# Shaping a minibinder against a SprT-like protein

The target is a SprT-like family protein from Nevskiales, possibly a single domain of it: MKHLQRSDDPPAHSWNAVPLVRDRNGVEWEVGAAQRHPQRVRARLEQAVDHWIERARQMPIITRVKTPIPRPTVVYDLRGSVAGMAVSLREQPGPPQQWMHVHPELLMRYPIQMIQQTTPHEIAHLVVDWYLPRTREHHGAEWCAVMRYFGRPPLPYHEMEGQRRSIAVEPPPQRRLAL

The starting design is a minibinder of 94 residues: MEEEEEELEEALKEIFRFLFPSNDEYVEELAERIKEALKKGRKVEVTIYGYHANPEGAKNAEKLAEVVRELESTSENKDSPIRVKYKWWFLMKK

Here is the predicted structure of the unmutated complex.
Amino acid sequence: MKHLQRSDDPPAHSWNAVPLVRDRNGVEWEVGAAQRHPQRVRARLEQAVDHWIERARQMPIITRVKTPIPRPTVVYDLRGSVAGMAVSLREQPGPPQQWMHVHPELLMRYPIQMIQQTTPHEIAHLVVDWYLPRTREHHGAEWCAVMRYFGRPPLPYHEMEGQRRSIAVEPPPQRRLAL
Amino acid sequence: MEEEEEELEEALKEIFRFLFPSNDEYVEELAERIKEALKKGRKVEVTIYGYHANPEGAKNAEKLAEVVRELESTSENKDSPIRVKYKWWFLMKK
Repeated sequence: MKHLQRSDDPPAHSWNAVPLVRDRNGVEWEVGAAQRHPQRVRARLEQAVDHWIERARQMPIITRVKTPIPRPTVVYDLRGSVAGMAVSLREQPGPPQQWMHVHPELLMRYPIQMIQQTTPHEIAHLVVDWYLPRTREHHGAEWCAVMRYFGRPPLPYHEMEGQRRSIAVEPPPQRRLAL
Repeated sequence: MEEEEEELEEALKEIFRFLFPSNDEYVEELAERIKEALKKGRKVEVTIYGYHANPEGAKNAEKLAEVVRELESTSENKDSPIRVKYKWWFLMKK
């Protein structure tokens, strides 16, 4: 699905509109993030997970999967450069077990982006994985339909950087993954 | 077949330890689940959706991408016992 005029990097202002401040150590923060309690931020993220899962359970998806998507297990164990990660483990035949992994330090630094953008993005992947397990495109029409149902922009940045396969890793010196 | 399975399990643990360096219990759980499923002749599909904070993570992601690409080319074959999907995108920008 195409919503953007450009498949390049999105303009920085279009998806990073959340205001940032820089502290004396050069670390960027969302405005007001430094005043937040970790327990409250995690609770808000988990409430967002609950919200999007409940929205997904109400979605009229045509599927052979009769069991409603369960809430994924949320784990705050990421480090380094990965802000969020959704994992689905499926032993065929059967439904998958699903997790949403969160970088706790980046969640504190960018709570609005993580809660409002990252969370529905990853939940939508888990929804497609749960109800439509034969879907081969990660940000294809099915994912976009879920995001639209969520009322969230279906803007996958890897699609804007030139569509890649299911392992679409775009390291700077290697853009030809399929080759 | 014992050495090949052992090599695969260790490669998967290396990936999972790289992804989840502070959660050894999770890494062991995933690896054990995959090993047990393979012993039962089942296929395992692991789908990973990654969301990076900045482009500098691309170096670590490039190493992971090579391993995932090897596993994915195998897992996208219907004969493959394992399928791994891994995608980037970035939280940070200017």

The site centers on a target strand running from A83 to E91, which pairs backbone to backbone with the binder's first strand. On one flank, the binder's second helix and the loop before it cover target L78, M85, L89, W99 and H101. On the other lies a more polar surface that includes target H125, D129 and the loop from P133 to H139.

Every structure and binding outcome here comes from computation, not experiment.

## Step 1: W88V

Replacing W88 with valine in the binder's fourth helix is expected to leave affinity about the same. The tryptophan only grazes target H158, and in a shifted pose the valine only grazes target Y157. The large ring apparently contributes little, and the starting design is retained.

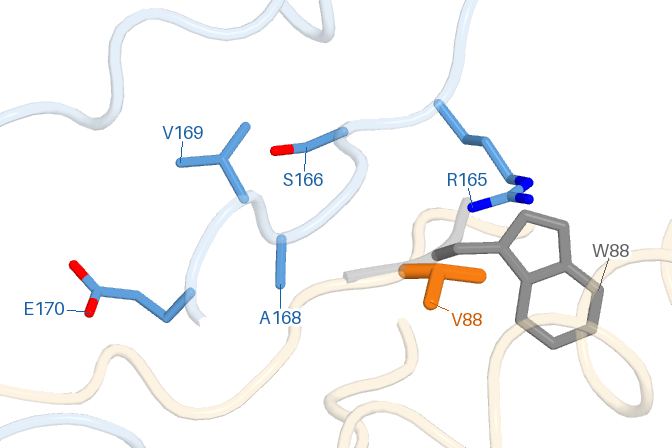
W88V is shown with target R165, S166 and V169, with the old side chain gray, the new one orange and the target's residues blue. Each close-up shows one of several predicted models, with close polar atoms joined by dashes; the discussion ignores those that don't recur across predictions.

## Step 2: E29V and A53V

Valines at position 29 in the second helix and position 53 in a loop make no appreciable difference to expected affinity. Binder E29 has only a glancing contact with target Q97 and W99 to lose. V53 trades a backbone hydrogen bond with target S81 for packing against target A83, L106 and Y110. Gains and losses may cancel, and neither replacement is kept.

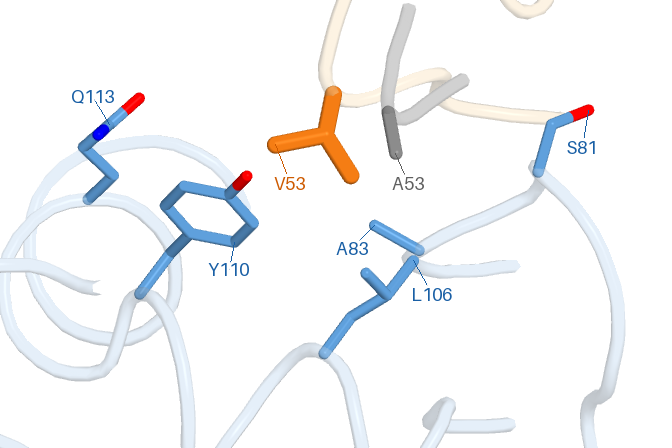
A53V is shown with target S81, A83, L106 and Y110.

## Step 3: I48Y and K87Y

Together, I48Y in the first strand and K87Y in the fourth helix are expected to reduce affinity. Y48 rests against target M85 and V87 as the isoleucine does, but Y87 gives up most of the lysine's packing with target H138 and H139, and the binder moves. Either that loss or extra bulk on the paired strand could be responsible. Both replacements are dropped.

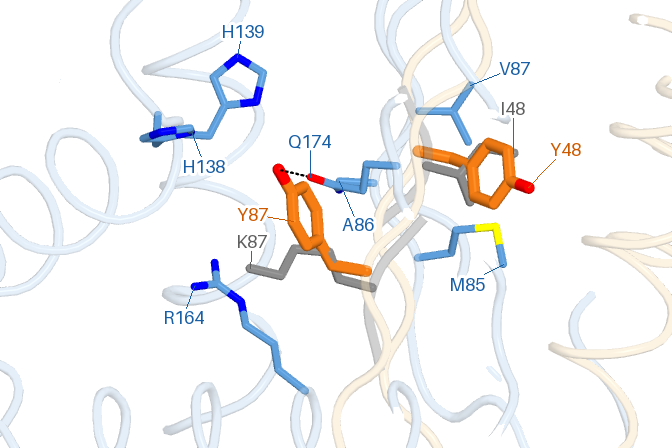
I48Y and K87Y appear with target M85, V87, H138 and H139.

## Step 4: Y26R and K93V

Combining Y26R in the second helix with K93V near the C-terminus is expected to reduce affinity greatly. Binder Y26 lies against target W99 and H101 and hydrogen bonds to the latter, whereas binder K93 has no stable partner. The variant cannot be placed reliably on the target, so its contacts are unknown. Exchanging an aromatic ring for a charge at 26 is the likelier cause, though it is not tested alone. The pair is discarded.

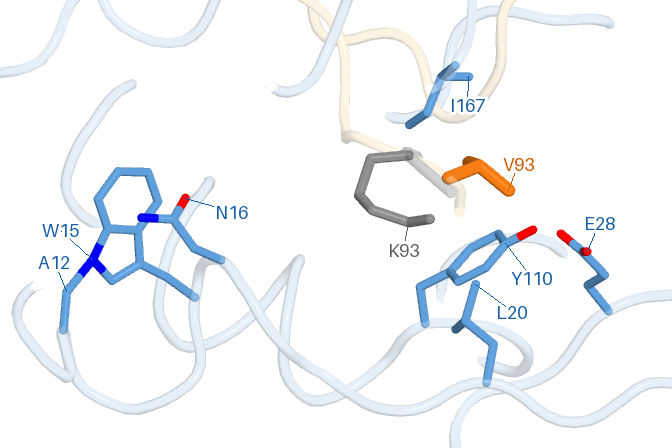
K93V is shown with target W15, N16 and Y110.

## Step 5: L19M

Expected affinity holds steady with L19M in the first helix. Leucine and methionine both lean on target M85, which suggests that either hydrophobic side chain serves here. The binder keeps its leucine.

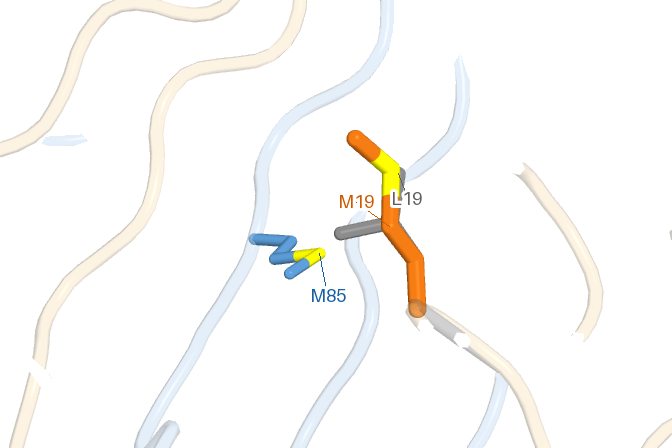
L19M is shown with target M85, the old binder overlaid on the new pose.

## Step 6: K94Y

At the binder's C-terminus, K94Y is expected to have little effect on affinity. The lysine has no lasting contact, while the tyrosine meets target N16 in an altered pose. A contact made by a probably mobile chain end may be worth little. The starting sequence remains the best design so far.

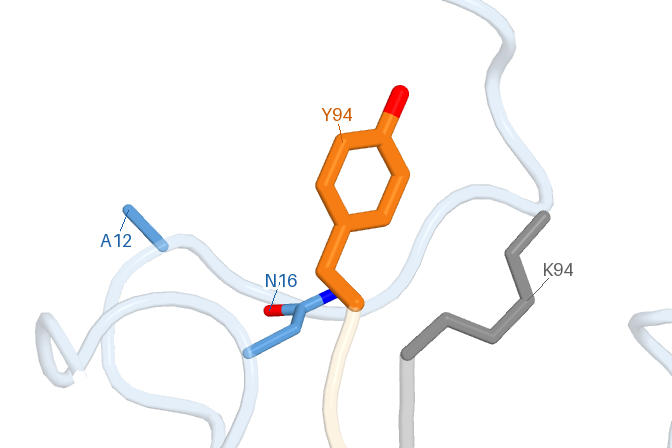
K94Y appears with target A12 and N16.

## Step 7: V46L and T47S

The neighboring replacements V46L and T47S, in the first strand, are expected to enhance affinity. Where the valine merely brushes the target strand, the longer leucine packs against target L89. S47 preserves the backbone pairing with target S88 and adds a hydrogen bond to target D129.

As the pose adjusts, binder I34 also reaches target L89, and binder Y49 hydrogen bonds to target D129. Adjacent strand residues point in opposite directions, so the pair may improve both flanks at once, although neither can be credited alone. Both are carried forward in the new best design so far.

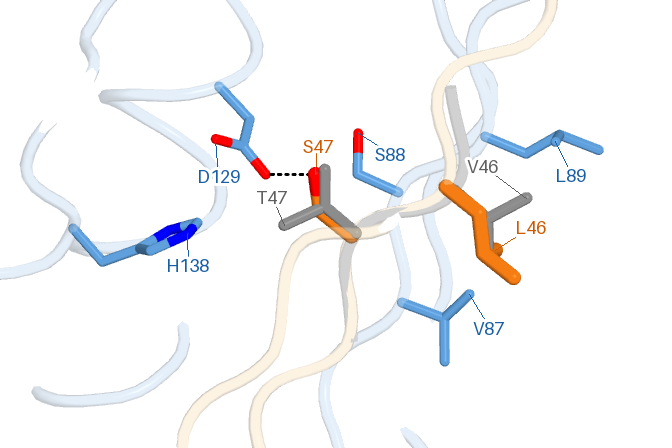
V46L and T47S are shown with target S88, L89 and D129.

## Step 8: R42A and G57A

No real change in affinity is expected from R42A, in the loop before the first strand, with G57A in the third helix. A42 loses the arginine's salt bridge to target E91, while position 57 stays at the fringe of target S81. The bridge seems dispensable, perhaps because water competes for such charges. Neither alanine is adopted.

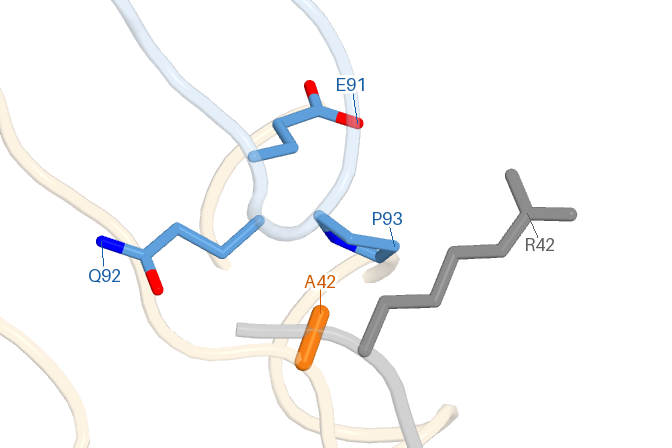
R42A appears with target E91, Q92 and P93.

## Step 9: K85E and F90Y

With K85E in a loop and F90Y in the fourth helix, expected affinity roughly matches that of the best design so far. Both original side chains make only faint contact. E85 now forms a salt bridge with target R134 and Y90 meets target M160, but the binder shifts and its Y51 loses a hydrogen bond to target H121. Added contacts evidently need not bring a net gain, and the pair is set aside.

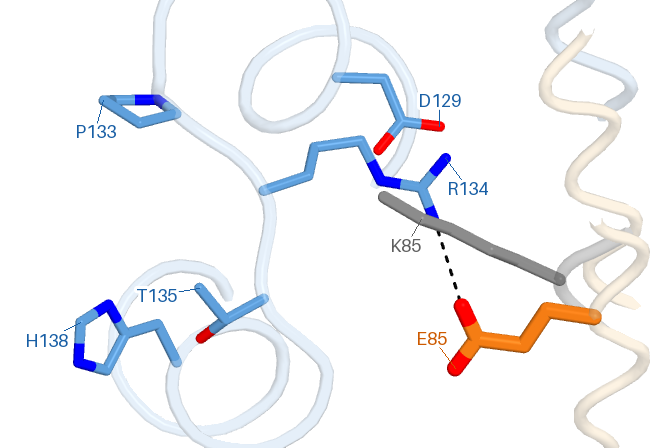
K85E is shown with target D129, P133 and R134.

## Step 10: A53G and L91I

The loop replacement A53G, together with L91I in the fourth helix, is expected to be neutral for affinity. Glycine gives up the alanine's backbone hydrogen bond to target S81 and its packing with target L106, while I91 sits more firmly against target Q113 than the leucine does. These effects may offset each other, and neither replacement is retained.

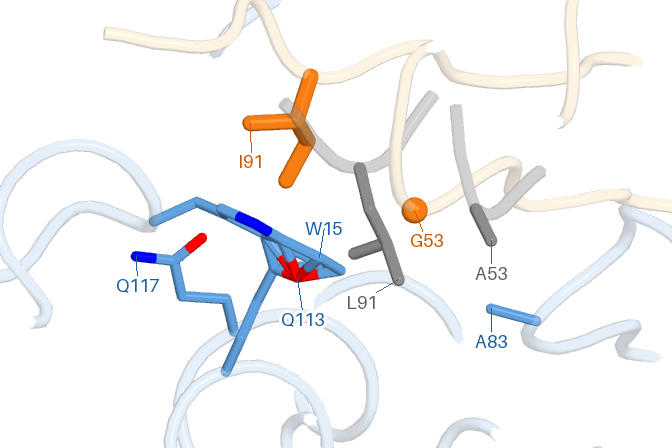
A53G and L91I appear with target A83, Q113 and Q117, the old binder overlaid on the new pose.

## Step 11: Y26F and E45I

Introducing Y26F in the second helix and E45I in the first strand is expected to enhance affinity. F26 still packs against target W99 and H101 despite losing the hydrogen bond. Read alongside step 4, this suggests that the ring matters more than the hydroxyl.

I45 maintains the backbone pairing with target R90, and its branched side chain may stabilize the strand, as isoleucine often does. In the adjusted pose, binder F20 also reaches target V87. The two contributions cannot be separated, and both replacements join the best design so far.

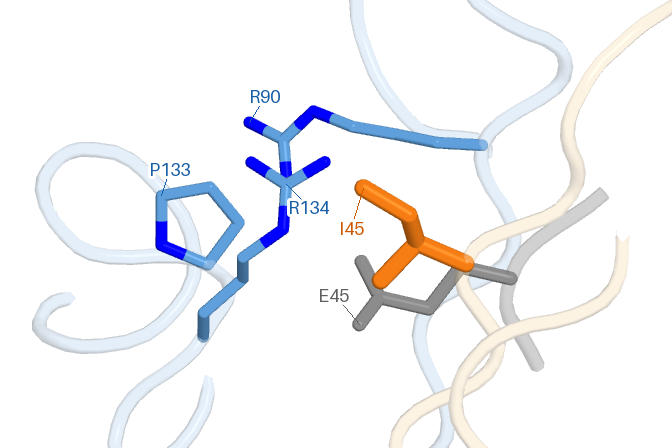
E45I is shown with target R90, P133 and R134.

## Step 12: G50Y and F90Q

Reduced affinity is expected when G50Y in the first strand accompanies F90Q in the fourth helix. The glycine lies lightly between the target strand and target H121 and E122. Tyrosine packs against target V82, M85 and Q163, but the pose changes and binder H52 leaves target V82. Meanwhile, Q90 loses the phenylalanine's contact with target Q174. Crowding at 50 or lost packing at 90 could explain the result, and both replacements are rejected.

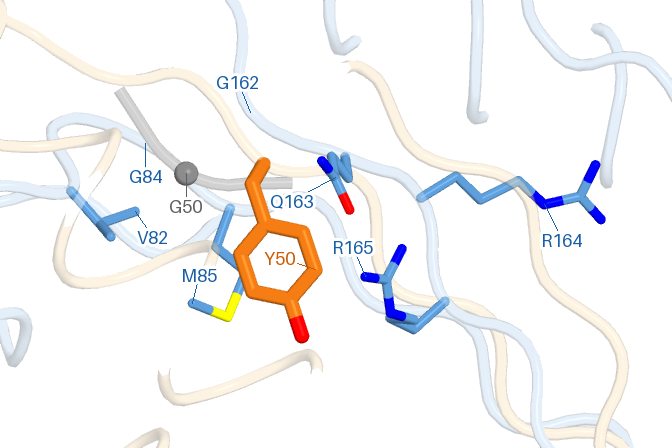
G50Y appears with target V82, M85 and Q163, the old binder overlaid on the new pose.

## Step 13: S22E

On its own, S22E in the loop before the second helix is expected to reduce affinity. Serine hydrogen bonds to target R79. Glutamate still touches that arginine but loses the bond and forms no salt bridge, while binder F20 and I48 slip off target V87. The longer side chain probably fits poorly: opposite charges also need suitable geometry. Serine stays.

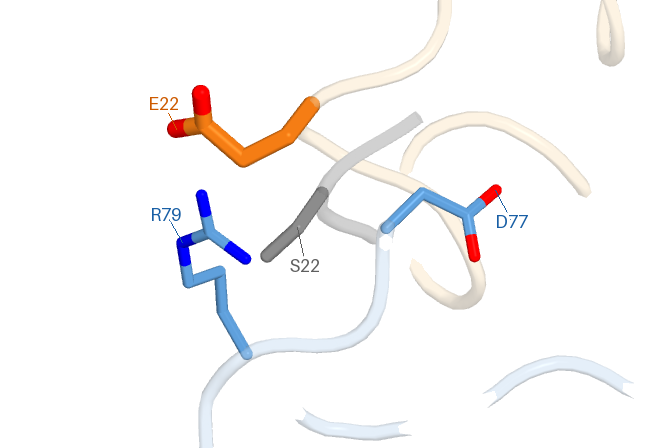
S22E is shown with target D77 and R79.

## Step 14: E7P

Placing proline in the first helix with E7P is expected to reduce affinity. The glutamate scarcely reaches target R176 and the proline has no steady partner, so direct contacts explain little. Proline lacks the backbone NH that a helix uses and may distort the fold. Consistent with that, binder I48 and Y49 lose packing with target V87 and H138, respectively. The replacement is not kept.

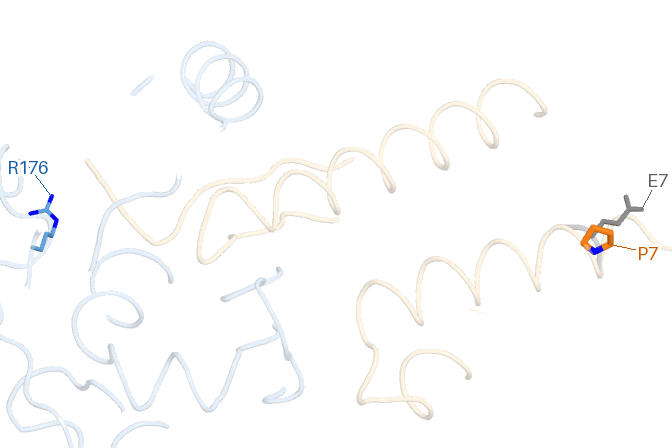
E7P appears with target R176.

## Step 15: I34V

Shortening I34 to valine in the second helix is expected to reduce affinity. Isoleucine packs against target L89, whereas valine, one carbon smaller, hardly reaches it. With the overall pose preserved, poorer coverage of this leucine is a plausible cause. Isoleucine is retained.

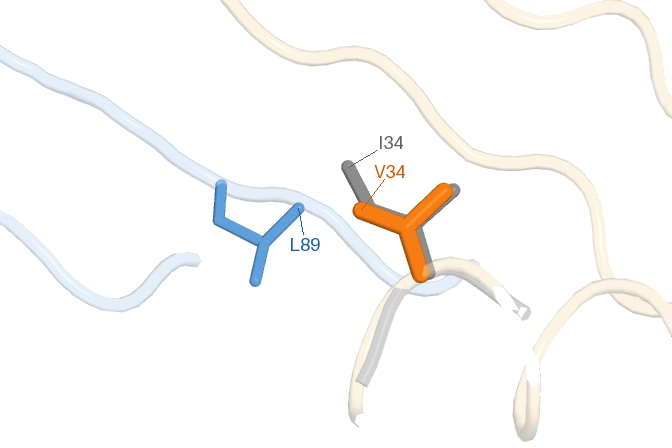
I34V is shown with target L89.

## Step 16: Y49R

In the first strand, Y49R is expected to enhance affinity. Arginine preserves the backbone pairing with target A86 and the packing against target H125, D129 and H138. It replaces the tyrosine's hydrogen bond to target D129 with a salt bridge and adds hydrogen bonds to the backbone of target T135, R136 and E137.

Its positive guanidinium group, rich in hydrogen bond donors, appears well suited to a pocket of carboxylate and carbonyl oxygens. Binder E66 and E70 also gain salt bridges to target R136. The replacement is kept.

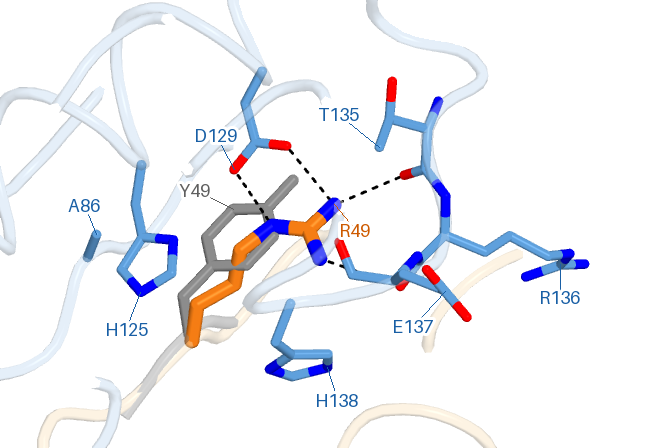
Y49R appears with target H125, D129, T135, R136, E137 and H138.

## What the target wants from a binder

The overall best design carries Y26F, E45I, V46L, T47S and Y49R: MEEEEEELEEALKEIFRFLFPSNDEFVEELAERIKEALKKGRKVILSIRGYHANPEGAKNAEKLAEVVRELESTSENKDSPIRVKYKWWFLMKK

Together, these replacements are expected to enhance affinity greatly over the start, and the interface is modelled with confidence.

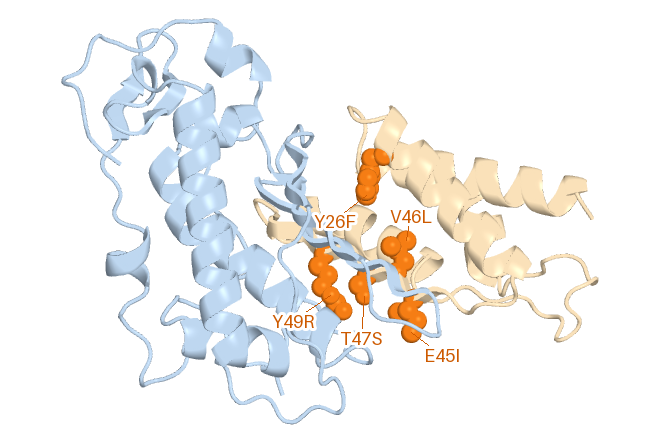
The final complex has the target in pale blue and the binder in pale orange, with side chains that differ from the start as orange spheres.

The predictions favor a binder strand paired along the target's strand through positions 45, 47, 49 and 51. Arginine at 49, facing target D129 and the adjoining loop, is the one gain isolated by a single replacement. Binder I45, L46 and S47 are favored too, though each arrives as part of a pair.

On the hydrophobic flank, the predictions favor aromatic rings at binder positions 20 and 26, over target M85, W99 and H101. They also favor aliphatic side chains at 34 and 46 that are long enough to reach target L89. In the binder loop beside target R79, a small serine at 22 is preferred.

They argue against glutamate at 22, valine at 34 and proline at 7. Less certainly, because the evidence comes from pairs, they discourage arginine at 26, tyrosine at 48, 50 or 87, and glutamine at 90. Extra contacts near the binder's C-terminus bring little expected gain, so the predictions favor refining the paired strand and the side chains that flank it.